Biochemist: The target is an HTH domain-containing protein from Lachnospiraceae, possibly just one domain of it, and the binder is a nanobody.

Target sequence: MLGGITPKANKKERAKQLIYELAETNSVVKSEDIVNLAEEKGISKRTLENAKKELGIKGKRIGESWYWKLDEIVKP

Starting nanobody: EVQLVESGGGLVQAGGSLRLSCVASGISSFNYLTAWYRQPPGNERDWVATILGTTPSYADSVKGRFTVSRDNAKNTLYLQMNSLEPEDTATYYCWDFKYEIWGQGTLVTVSS

What is the site like?

Structural biologist: It consists mostly of strands and loops. All structures here are computed, so every effect on binding is a prediction, not a measurement. Numbering is sequential along each chain and follows no antibody scheme.

The target offers a hydrophobic patch of V28, I62 and Y67, with lysines nearby. The binder covers it with L33 in CDR1, L52 in CDR2, and W95 and F97 in CDR3, while its E100 forms a salt bridge with target K69.

Biochemist: Does Y32D with S57E weaken or strengthen binding?

Structural biologist: It strengthens predicted binding, and this variant becomes the working design. In CDR2, S57 only grazes target K30 and Y67, whereas the longer, negatively charged glutamate forms a salt bridge with K30 and hydrogen bonds with target S65 and Y67. Binder position 32 goes from no stable contact to brushing target V28. The contacts suggest E57 matters more, but the replacements come together.

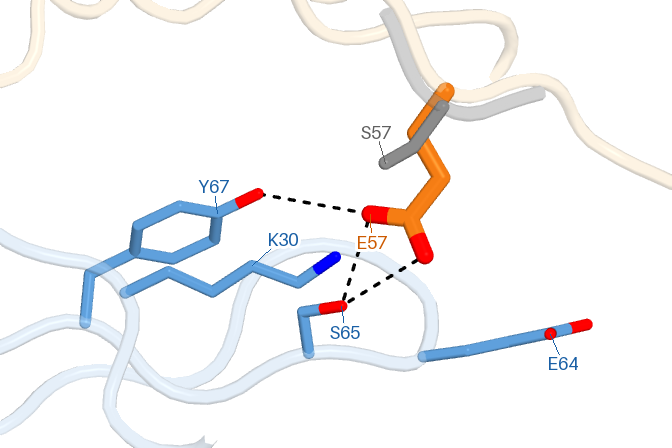
S57E near target K30, S65 and Y67, with the old side chain gray, the new one orange and target residues blue. The close-ups each come from a single predicted structure, whose polar contacts are dashed; only those that persist from model to model count as bonds in the text.

Biochemist: Would W95V with F97Y be a step backward?

Structural biologist: Yes, predicted binding worsens. W95 rests against target K60 and I62, while the small valine finds no lasting contact. Y97 keeps the phenylalanine's contacts with K60 and I62 but loses target V28 and K69. CDR3 seems to cover the patch less well.

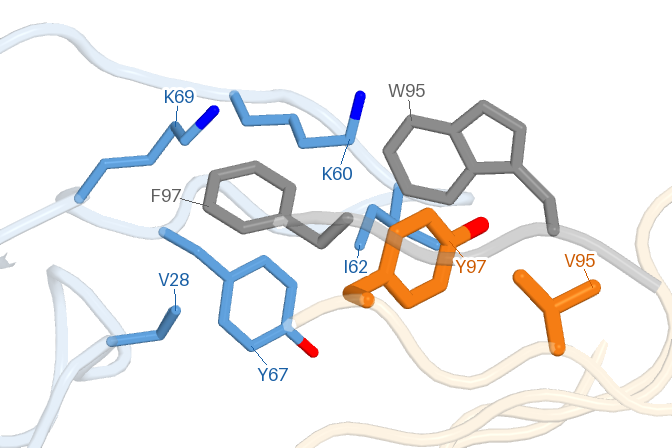
F97Y and W95V near target V28, K60, I62 and K69.

Biochemist: True or false: the variant with L52Q and F97D binds about as well as the working design.

Structural biologist: False; it is predicted to bind worse. L52 lies against target Y67, whereas Q52 contacts target V28 and hydrogen bonds to its backbone. D97 trades broad packing for a salt bridge with target K60. The polar gains apparently don't repay the lost hydrophobic contact.

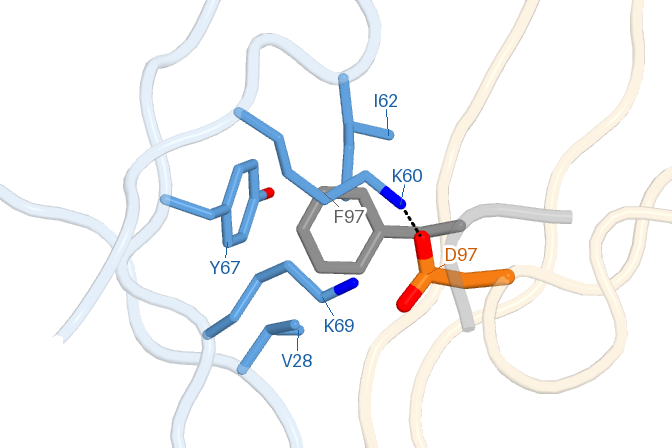
F97D beside target V28, K60, I62 and K69.

Biochemist: Does L52I with E57Y help or hurt?

Structural biologist: It hurts predicted binding badly. Isoleucine keeps the leucine's contact with target Y67, but Y57 has no stable partner. Losing the glutamate's salt bridge and hydrogen bonds is the likelier cause, even though binder W47 gains contact with target I62.

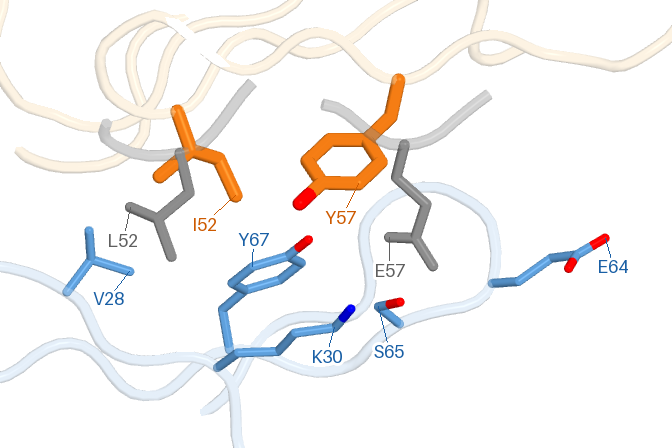
E57Y and L52I near target K30, S65 and Y67.

Biochemist: How would you categorise T50S with F97L: affinity-enhancing, reducing or neutral?

Structural biologist: Affinity-enhancing in the model, so both join the working design. T50 in CDR2 sits against target I62, while the smaller serine only skims I62 and Y67. L97 keeps target V28, K60 and K69 but gives up I62. Binder L52 and K98 gain target V29 and D71 respectively, and binder L33 loses V28. Smaller side chains may let the loops settle differently.

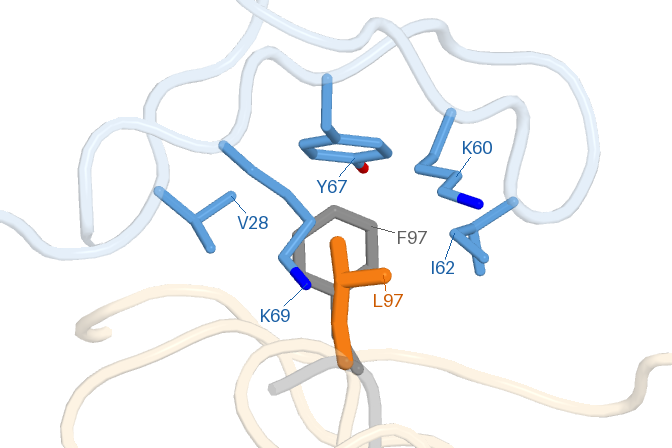
F97L among target V28, K60, I62 and K69.

Biochemist: Would you estimate that N31H with L33V improves, impairs or maintains binding?

Structural biologist: It likely impairs it, by the prediction. In CDR1, H31 grazes target S27 just as asparagine does. V33 retains target I62 and Y67 and adds V28. Binder L97 gains I62 while L52 loses target V29, so the contacts give no clear explanation.

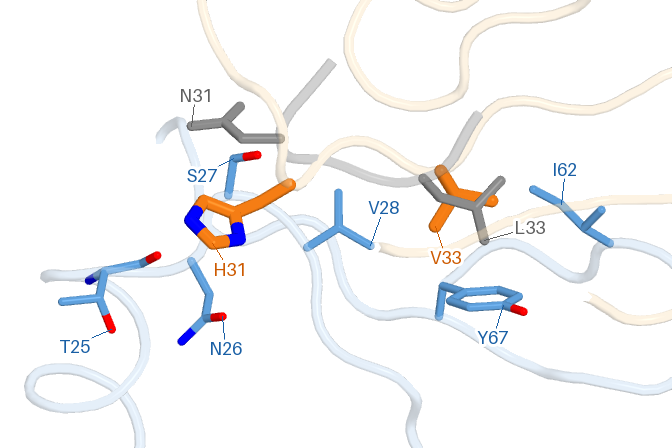
L33V and N31H near target S27, V28, I62 and Y67.

Biochemist: Does D32H with L97V weaken or strengthen binding?

Structural biologist: It weakens computed binding. In the working design D32 rests on target V28, but histidine merely brushes target S27. V97 keeps target V28 and K60, adds I62, and exchanges packing against K69 for a backbone hydrogen bond. Either loss of packing could contribute.

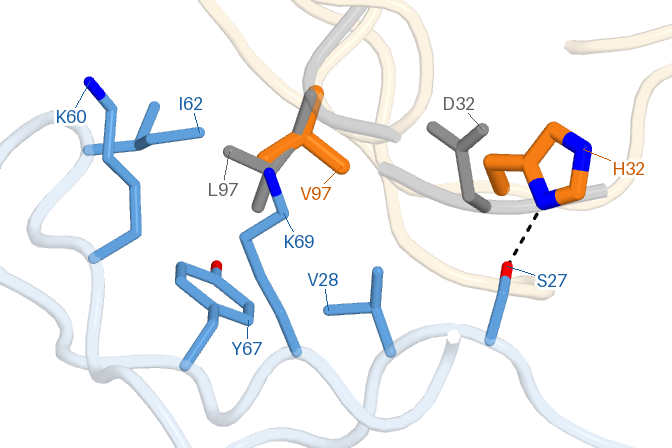
L97V and D32H near target S27, V28, K60 and K69.

Biochemist: Would T55S with L97E set this binder back?

Structural biologist: Yes, modelled binding worsens. Neither residue at CDR2 position 55 holds a target contact. E97 forms a salt bridge with target K69 but loses V28 and K60, and binder D32 and K98 lose their packing against target V28 and D71. As with aspartate, a charge pair seems a poor substitute for nonpolar coverage here.

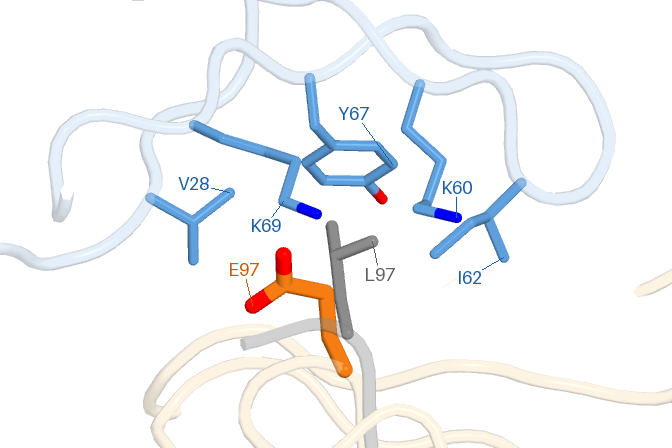
L97E beside target V28, K60 and K69.

Biochemist: True or false: the variant with S50I and L97I roughly matches the working design.

Structural biologist: False; its predicted binding is far worse. I50 presses on target I62 and Y67, which serine only skims, and I97 keeps the leucine's partners. Binder D32 shifts from target V28 to a hydrogen bond with S27, and binder K98 loses target D71. The beta-branched side chains may fit awkwardly, but the contacts don't account for so large a drop.

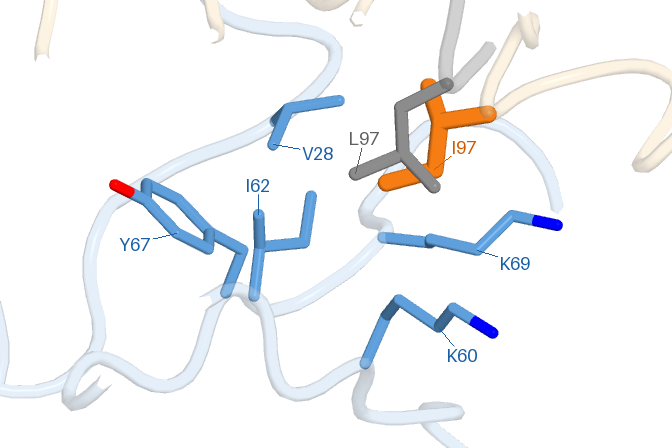
L97I beside target V28, K60 and K69.

Biochemist: Does L97F with K98H help or hurt?

Structural biologist: It hurts, in the prediction. Restoring phenylalanine adds target I62. H98 keeps the backbone hydrogen bond to target K69 but replaces the lysine's packing against target S27 and D71 with a hydrogen bond to D71. Binder D32 and L52 also lose target V28 and V29, so scattered losses may outweigh the gains.

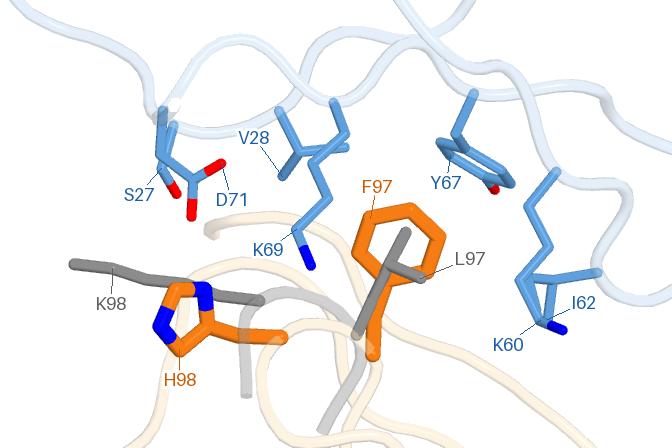
L97F and K98H near target S27, I62, K69 and D71.

Biochemist: Is D32M with S50W affinity-enhancing, reducing or neutral?

Structural biologist: Strongly affinity-reducing, as computed. M32 loses the aspartate's contact with target V28. Unlike serine, W50 lies firmly against target I62 and Y67 and hydrogen bonds to Y67, but binder L33 loses both and moves to V28. The bulky ring appears to displace its neighbour.

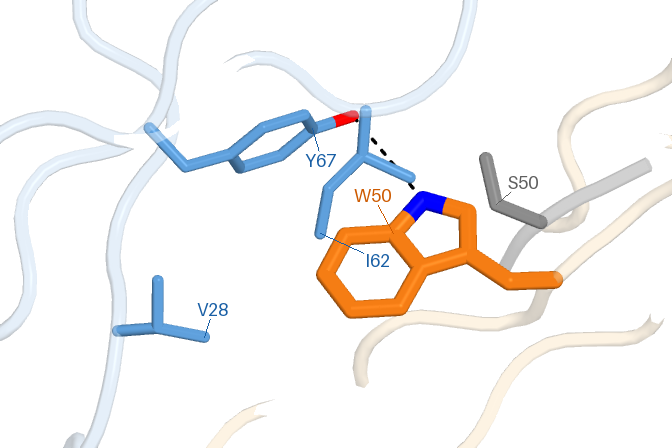
S50W beside target V28, I62 and Y67.

Biochemist: What is your estimate for L33S with E57W: improved, impaired or maintained binding?

Structural biologist: Likely impaired, and the predicted loss is large. The variant cannot be placed reliably on the target, so its contacts are unknown. Plausibly, serine is too small and polar to replace L33 against target I62 and Y67, and tryptophan lacks the charge that pairs E57 with target K30.

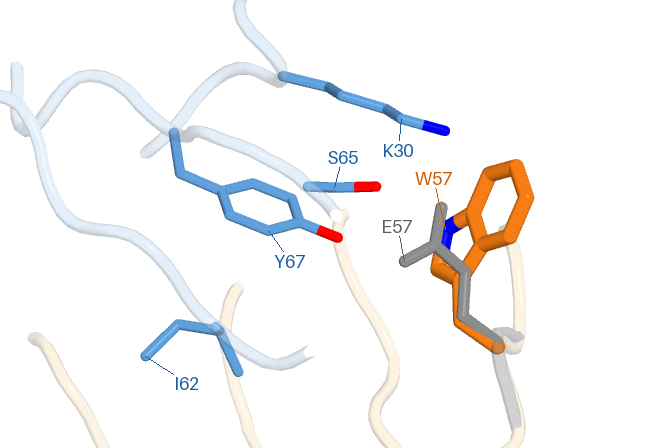
E57W near target K30, S65 and Y67, with the variant laid onto the earlier design's pose.

Biochemist: Does T55S with W95Y weaken or strengthen binding?

Structural biologist: It strengthens modelled binding, and both enter the working design. Position 55 still has no stable contact. W95 by now only grazes target I62, whereas tyrosine packs against it. Meanwhile binder N31 contacts target N26 and hydrogen bonds to the backbones of target T25 and V28, as binder D32 leaves V28. The smaller ring may let CDR1 seat better, though its effect isn't isolated.

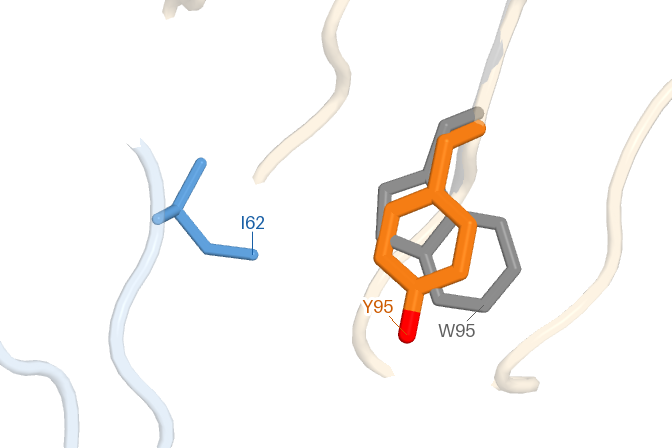
W95Y beside target I62.

Biochemist: Would K98L with E100K be a step backward?

Structural biologist: Yes, binding is expected to worsen. E100 forms salt bridges with target K60 and K69; lysine loses both and brings positive charge near K69, which it scarcely reaches. L98 retains packing against target S27 and D71 but loses the backbone hydrogen bond to K69, and binder L97 loses K69 too. CDR3's hold on that lysine seems to loosen.

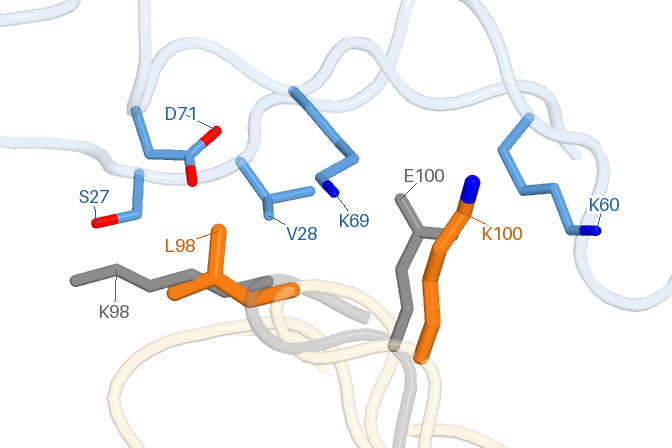
K98L and E100K near target S27, K60, K69 and D71.

Biochemist: True or false: S50L with Y95F leaves binding about equal to the working design's.

Structural biologist: False; the variant is predicted to bind worse. L50 makes fuller contact with target I62 and Y67 than serine does. F95, lacking the hydroxyl, leaves I62 and just brushes target K60. Binder N31 loses its packing against target N26 and its backbone bonds to S27 and V28. Either added bulk or the missing hydroxyl could unsettle CDR1.

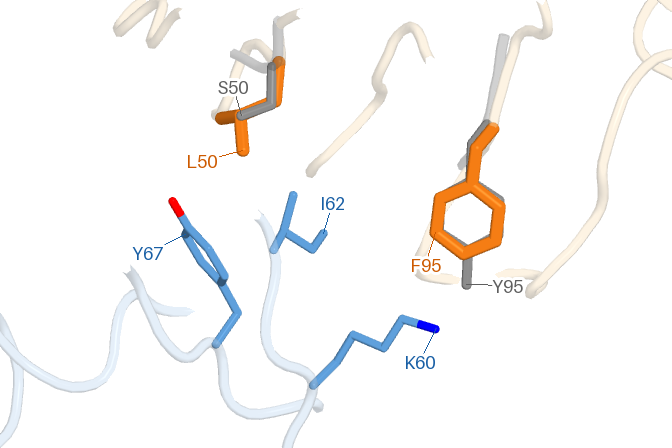
S50L and Y95F near target K60, I62 and Y67.

Biochemist: Does L97R with E100Q help or hurt?

Structural biologist: It hurts predicted binding greatly, leaving no trustworthy binding arrangement to inspect. In the working design, L97 contacts target V28, K60, I62, Y67 and K69. Arginine would bring positive charge to those lysines just as glutamine removes E100's salt bridges to them, so repulsion is a reasonable guess.

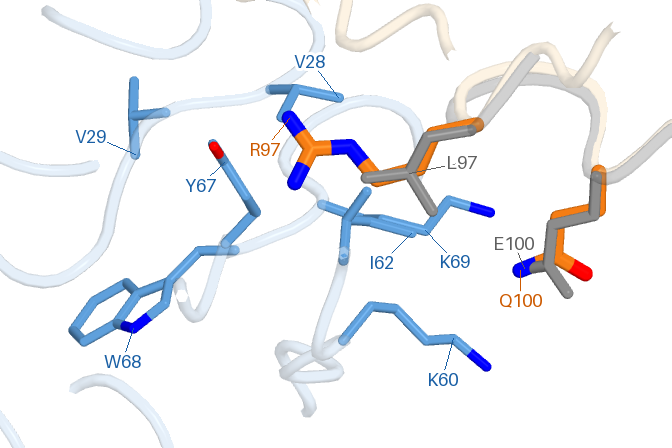
L97R and E100Q near target V28, K60, I62 and K69, with the variant laid onto the earlier design's pose.

Biochemist: Do you expect N31L with L33W to improve, impair or maintain binding?

Structural biologist: The expected effect is severe impairment. L31 loses all of the asparagine's contacts along target T25 to V28. W33 keeps target I62 and Y67, adding V28 and a hydrogen bond to Y67, but binder Y95 and L97 both lose I62. Lost hydrogen bonds and crowding probably outweigh the gains, which include binder D32 bonding to target S27.

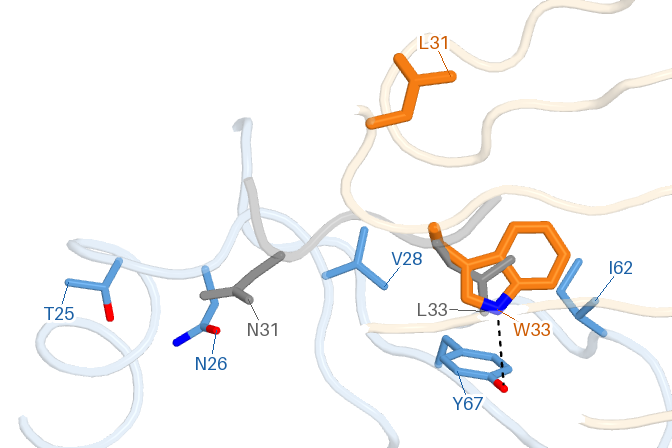
L33W and N31L near target T25, N26, V28, I62 and Y67.

Biochemist: Which design comes out best overall?

Structural biologist: The one carrying Y32D, T50S, T55S, S57E, W95Y and F97L. It is predicted to bind far better than the start, with a confidently modelled interface.

Final sequence: EVQLVESGGGLVQAGGSLRLSCVASGISSFNDLTAWYRQPPGNERDWVASILGTSPEYADSVKGRFTVSRDNAKNTLYLQMNSLEPEDTATYYCYDLKYEIWGQGTLVTVSS

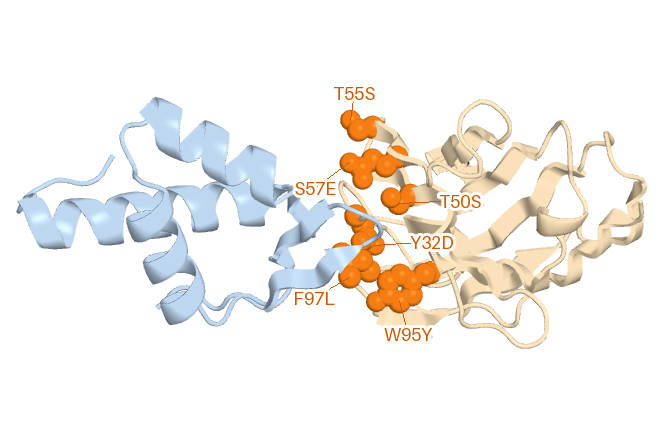
The whole final complex, with the target pale blue, the binder pale orange and side chains that differ from the start as orange spheres.

Biochemist: So what does this target want from a binder?

Structural biologist: The predictions favor a moderately sized hydrophobic centre flanked by acids, though paired replacements make each position's preference an inference. Binder L33, L52, Y95 and L97 cover target V28, V29, I62 and Y67, with a small serine at binder position 50. Binder E57 pairs with target K30, and E100 with target K60 and K69. Binder N31 hydrogen bonds along target T25 to V28, while K98 engages target S27, K69 and D71.

On the binder, the predictions argue against bulk at 50, aromatics at 57, charged or beta-branched residues at 97, and losing the acid at 100. They favor side chains that fit without costing their neighbours' contacts.